The target was uS15, a protein of the small subunit of the bacterial ribosome. Its site was a largely helical surface on which the hydrophobic L42, F49, L55, L56 and V59 lay among the basic K52, R53, R57, R62 and R63. All structures and outcomes described here were computed, and none came from an assay.

Target sequence: MLTQKAKEKVIEQHKIHETDSGSSEVQVALLSEEILRLISHLKKHPKDFSSKRGLLRQVAKRRTLLAYLKHESPKRYVALAKKLGIKAA

Starting design: PSEKVEKLKEMLKDPNADRKEMKALLKEIIEDDEAFNELAQFLLNEADMKVMPAFGKLIEEVDDEQ

Computed backbone of the complex, before any changes:
Amino acid sequence: MLTQKAKEKVIEQHKIHETDSGSSEVQVALLSEEILRLISHLKKHPKDFSSKRGLLRQVAKRRTLLAYLKHESPKRYVALAKKLGIKAA
Amino acid sequence: PSEKVEKLKEMLKDPNADRKEMKALLKEIIEDDEAFNELAQFLLNEADMKVMPAFGKLIEEVDDEQ
């Protein structure tokens, strides 16, 4: 899992407003960092099935939040997808 | 393409699919590196938003069994 310091850095990079620590953008960014960490971990530990289940969970959560953001604010969705390098469809 | 992943994708679309069979299939996919990678790519890039709540529930059920 991400450290508290790493979480704070991700939150700061994706804030819409200075007090915004729980936005969809922040949550997607936190999930994206955790997904990358799990992928790296699984390259070293491919039989860690608990981590494999965790990866699938985080990927599903992120996709749900992106779909929610796309529905609520297409402009924010496109901006976030571009910033994170993910497909904006 | 893995037959296991394709079967799971179809079962996720079926509201009457056998939950016990789906759990067993997911567990098999996790233990098969090729199938796991295919499922992960599907979830990252392709999964229908009608499918995602069913998958979320399924993964929670499998985790609760551990």

The 66-residue minibinder initially met this surface with I30 and E31 from helix 2, D33, F36, L39, L43 and L44 from helix 3, and M49, M52, F55, I59 and D63 from helix 4, together with the loop residues A47 and Q66. Each trial introduced substitutions into the template, the best design up to that point, and was compared with it.

## Trial 1: positions 31 and 47

E31→D + A47→G was, in a word, neutral for predicted binding, and the template was kept. At the end of binder helix 2, the shorter aspartate only grazed target F49, against which E31 had packed. In the binder's loop, G47 preserved the backbone hydrogen bond to target R63, an interaction that needs no alanine methyl group.

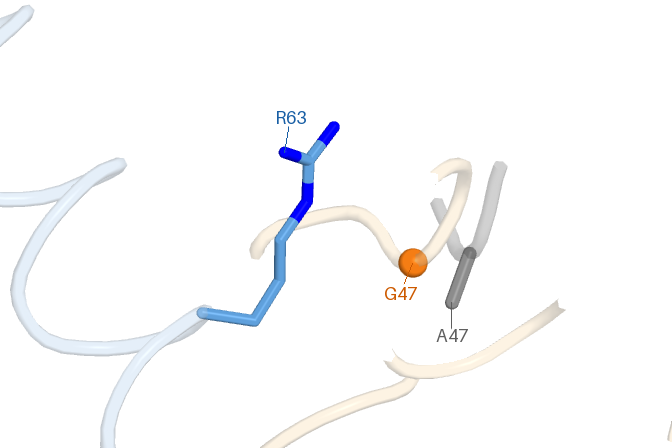
A47→G beside target R63, with the old side chain gray, the new one orange and target residues blue. These views use one predicted model apiece and draw its polar contacts as dashes; the description keeps to bonds found in a majority of the models.

## Trial 2: positions 26 and 60

L26→F + E60→L left modelled affinity flat and was not retained. In binder helix 2, F26 packed against target R53 and L56, where leucine had scarcely reached L56. Binder position 60 lost its marginal contact with target R57. Binder I30, M49 and I59 each gave up a contact, which may have offset the ring's added packing.

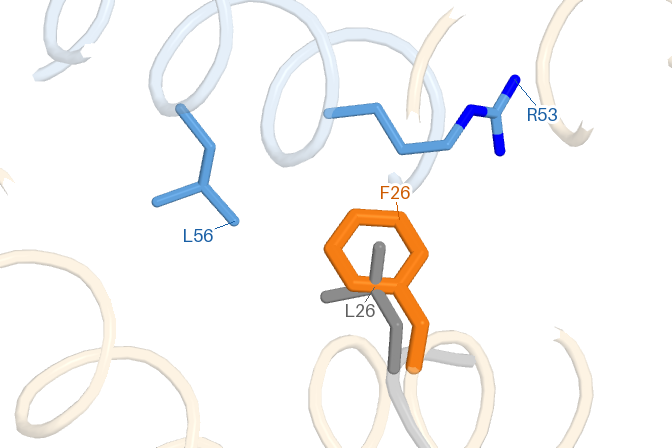
L26→F with target R53 and L56.

## Trial 3: positions 6 and 59

For E6→K + I59→L, the prediction was essentially no change in affinity, so the template stood. Position 6, in binder helix 1, had no stable contact with the target as either residue. In helix 4, L59 kept the isoleucine's packing against target R53 and R57 and also reached L56, without evident benefit in this pair.

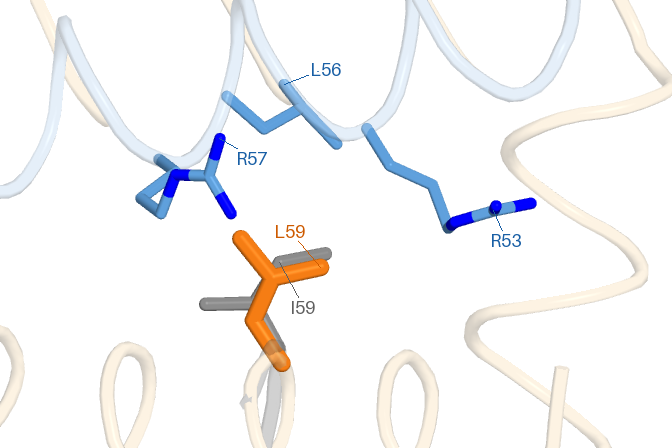
I59→L with target R53, L56 and R57.

## Trial 4: positions 39 and 47

L39→V + A47→V was worse in predicted binding and was discarded. Binder V39 still packed on target L56, but V47 lost the backbone hydrogen bond to target R63. Binder M49 and F55 also lost packing on target R63 and A60, respectively. Valine branches close to the backbone and may have fitted either position poorly, but the two effects were not separated.

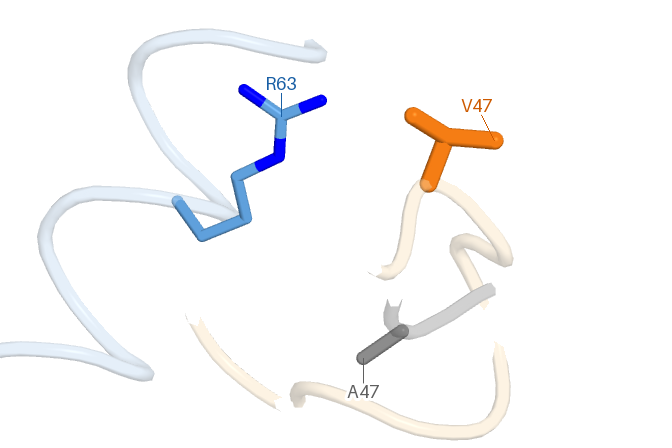
A47→V near target R63, with the old binder laid onto the new pose.

## Trial 5: positions 46 and 47

With E46→R + A47→P, computed affinity held level and the template was unchanged. Binder P47 packed on target I86 instead of bonding to R63, while R46, at the end of helix 3, formed a backbone hydrogen bond to that arginine. This exchange may have compensated, although binder M49 lost its packing on target R63 and A67.

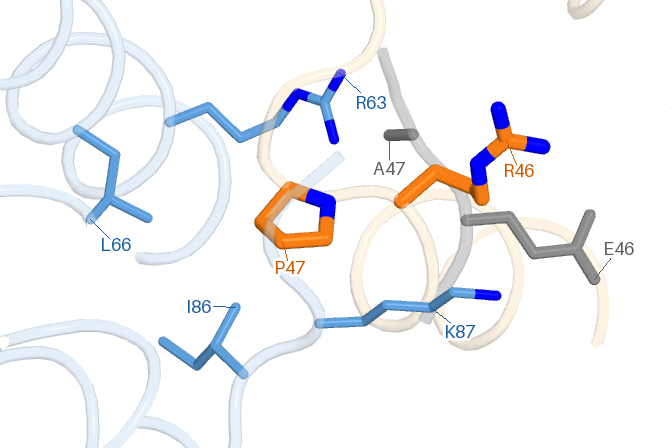
E46→R + A47→P with target R63 and I86, the old binder laid onto the new pose.

## Trial 6: position 43

L43→I brought no appreciable change in predicted affinity and was set aside. In binder helix 3, leucine had packed on target L56 and V59. Isoleucine packed on V59 and A60 and made a backbone hydrogen bond to R63, while binder I59 picked up target L56. A similarly sized aliphatic residue apparently just redistributed the packing.

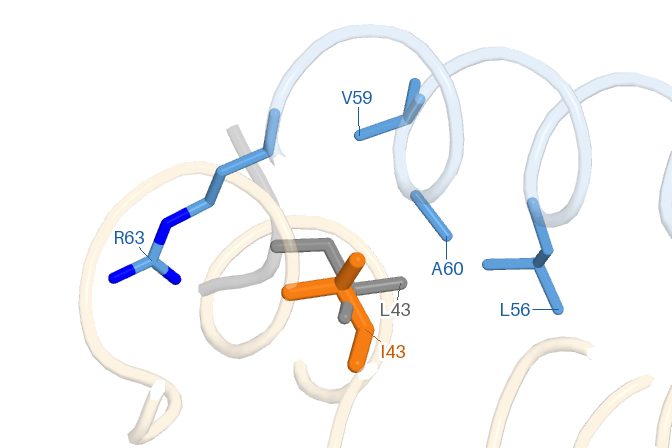
L43→I with target L56, V59, A60 and R63.

## Trial 7: positions 30 and 46

I30→D + E46→K was far worse in the prediction and was rejected. The complex could no longer be modelled with confidence, so the new contacts were unknown. Binder I30 had packed on target F49, K52, R53 and L56, whereas E46 had hardly met R63. Because a basic residue at binder position 46 had been tolerated in trial 5, placing a charge in the hydrophobic seat of I30 was the likelier cause.

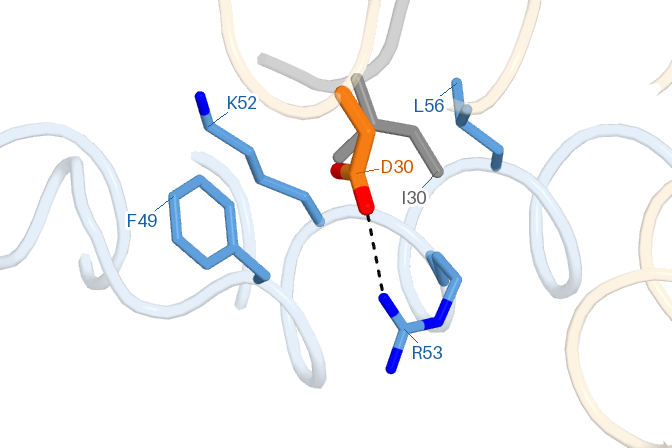
I30→D with target F49, K52, R53 and L56.

## Trial 8: position 44

L44→E raised modelled affinity, and this design became the template. In binder helix 3, leucine had packed on target V59. Glutamate instead formed a salt bridge with target R62 and a backbone hydrogen bond to R63. Binder L39 and M49 each lost a packing contact, so an acid evidently suited this arginine-rich edge well enough to outweigh some hydrophobic contact.

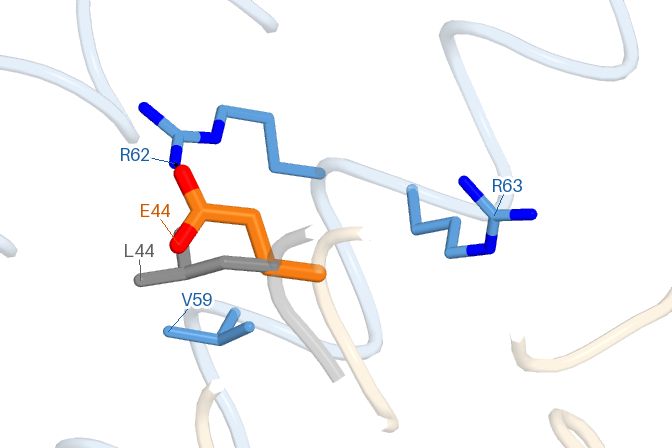
L44→E with target V59, R62 and R63.

## Trial 9: position 45

The predicted outcome of N45→P was a large loss of affinity, and asparagine was kept. Both binder residues made a backbone hydrogen bond to target R63, and binder L39 and I59 even gained packing on target L56, so the contacts did not explain the loss. Proline lacks an amide hydrogen and may have strained the end of helix 3.

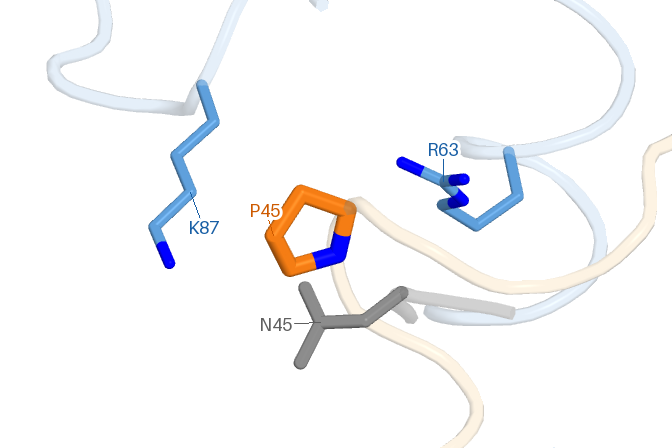
N45→P with target R63 and K87.

## Trial 10: position 40

A40→I proved neutral in the prediction and was not carried forward. Alanine, in binder helix 3, had lain at the fringe of target L56 and V59, whereas isoleucine packed on L55 and L56. Binder L39 gained contact with target L56 as binder L43 lost it, suggesting that the extra bulk mainly rearranged an already occupied patch.

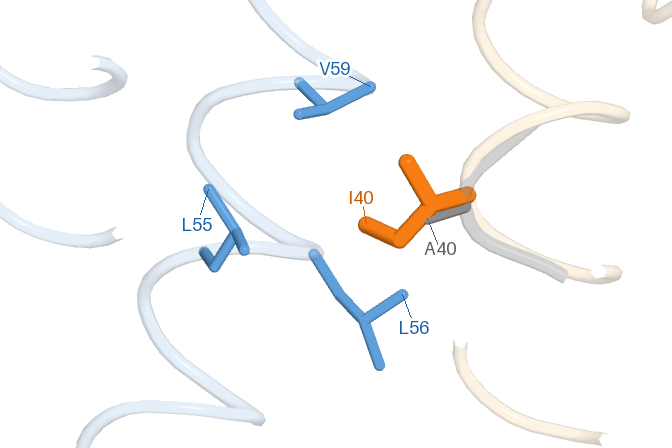
A40→I with target L55, L56 and V59.

## Trial 11: positions 33 and 47

D33→W + A47→W left expected affinity about level, and the template stayed. At the start of binder helix 3, W33 packed on target K52 in place of the aspartate's salt bridge. Binder W47 traded its backbone hydrogen bond for packing on target R63, A67, K70 and Y77. The broader contact may only have repaid the lost polar interactions.

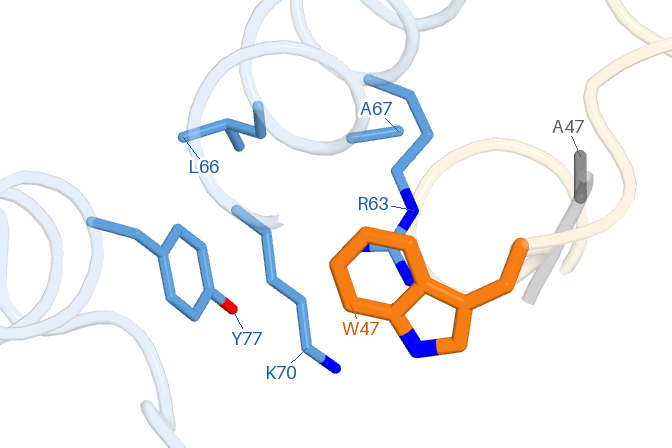
A47→W with target R63, A67, K70 and Y77, the old binder laid onto the new pose.

## Trial 12: positions 33 and 59

D33→Q + I59→Y produced a large predicted loss of affinity and was dropped. Binder Q33 replaced the salt bridge to target K52 with a hydrogen bond. Y59 still packed on target R53 and R57, but binder D63, one turn along helix 4, lost its salt bridges to both. The bulky ring may have disturbed those pairs, although it was not tested alone.

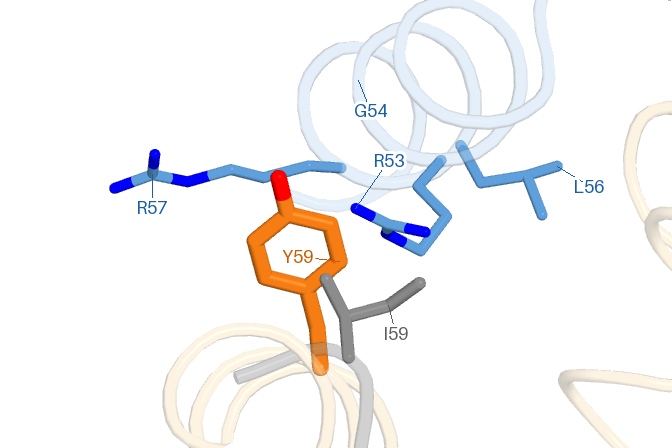
I59→Y with target R53, L56 and R57.

## Trial 13: positions 31 and 44

E31→H + E44→D was neutral for computed binding, so both glutamates remained. Binder H31 packed on target F49 as before. Binder D44 kept the salt bridge to target R62 and the backbone hydrogen bond to R63, and also packed on V59. This suggested that charge mattered more than side-chain length at position 44.

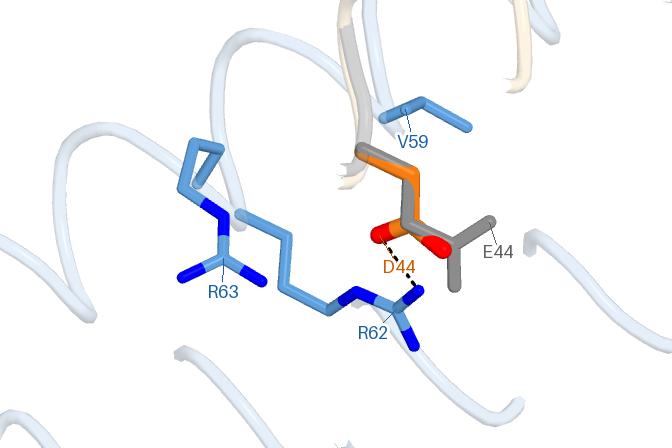
E44→D with target V59, R62 and R63.

## Trial 14: positions 43 and 47

L43→Y + A47→P sent predicted affinity sharply down and was not adopted. Binder Y43 left target L56 for V59 and A60 and made a backbone hydrogen bond to R63, much as the tolerated isoleucine had. Binder P47 lost its bond to target R63 and found no stable partner. The tyrosine may have been too bulky, or the proline may have needed the R46 that accompanied it in trial 5.

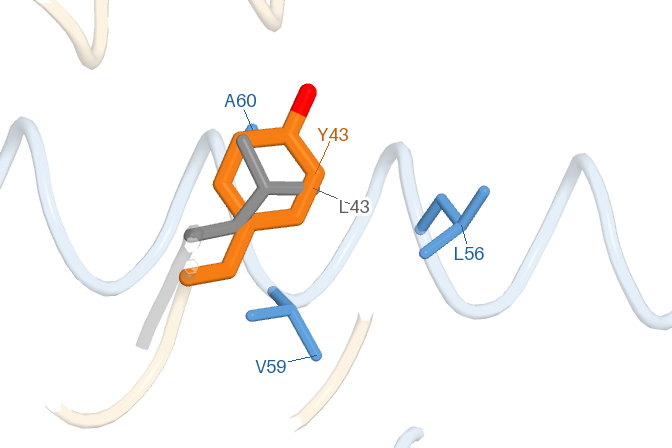
L43→Y with target L56, V59 and A60.

## Trial 15: position 30

For I30→L, the predicted outcome was little change, and isoleucine was kept. Binder L30 preserved the backbone hydrogen bond to target K52 and the packing on K52 and R53, but no longer packed on F49. Another aliphatic residue thus appeared sufficient, presumably because it could still lie along the hydrocarbon stems of those basic side chains.

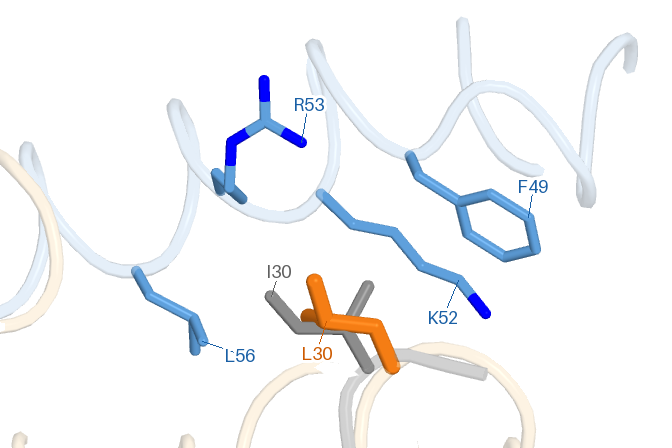
I30→L with target F49, K52, R53 and L56.

## Trial 16: positions 31 and 66

E31→F + Q66→N was worse in modelled binding and was abandoned. Binder F31 packed on target F49, as glutamate had, with no new partner. At the binder's C-terminus, the shorter N66 largely withdrew from target R53. That withdrawal may have contributed, but neither substitution was isolated.

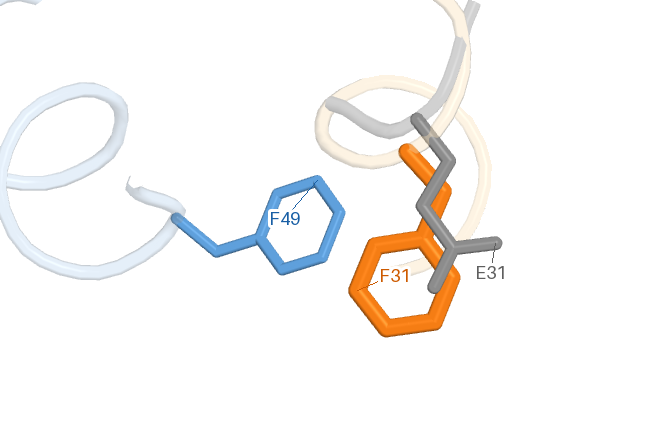
E31→F beside target F49.

## Trial 17: positions 37 and 59

N37→Y + I59→L moved predicted affinity up, and the pair entered the template. In binder helix 3, Y37 brushed target L42 and L55, where asparagine had made no stable contact. Binder L59 again added target L56 to its packing on R53 and R57. Binder F36 and L39 gained packing on target L42 and L56, respectively, and binder L43 gained a backbone hydrogen bond to target R63. Since I59→L had brought no gain in trial 3, the tyrosine or the combination may have improved the fit, but neither could be credited alone.

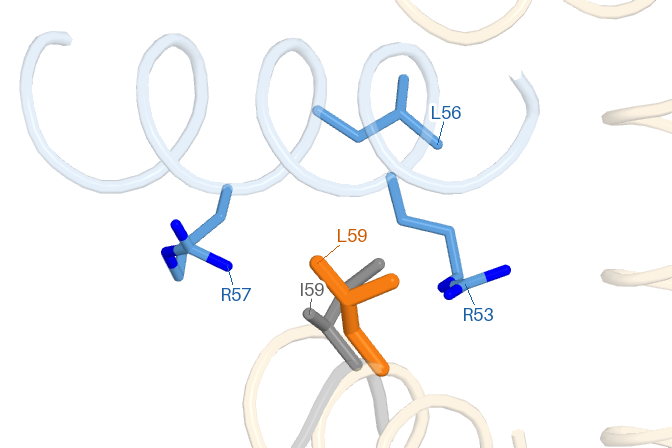
I59→L with target R53, L56 and R57.

## The resulting design

The best design overall carried N37→Y + L44→E + I59→L. It was predicted to bind far better than the starting design, with a confidently modelled interface.

Final design: PSEKVEKLKEMLKDPNADRKEMKALLKEIIEDDEAFYELAQFLENEADMKVMPAFGKLLEEVDDEQ

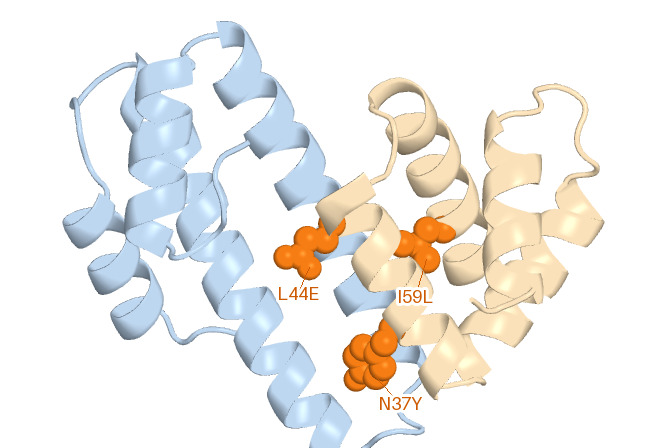
The final complex, with the target pale blue, the binder pale orange and the side chains that differ from the start shown as orange spheres.

The predictions favored a hydrophobic centre around target L56, covered by binder F36, L39, L43, F55 and L59, with I30 against target F49, K52 and R53, and M49 and M52 near target R63. Isoleucine or leucine suited binder positions 30, 43 and 59, and the best design paired L59 with a tyrosine at 37. Around this centre, they favored acids facing the target's basic residues: binder D33 at target K52, binder D63 at target R53 and R57, and glutamate or aspartate at binder position 44 near target R62. That last salt bridge was not evident in the final model, although the backbone hydrogen bond from binder E44 to target R63 persisted.

The clearest substitution to avoid was proline at binder position 45. Aspartate at 30 and tyrosine at 43 or 59 were also suspect, though each appeared only in a pair. Extra bulk at binder positions 26, 40 and 47 added contacts without improving predicted binding in the designs tested.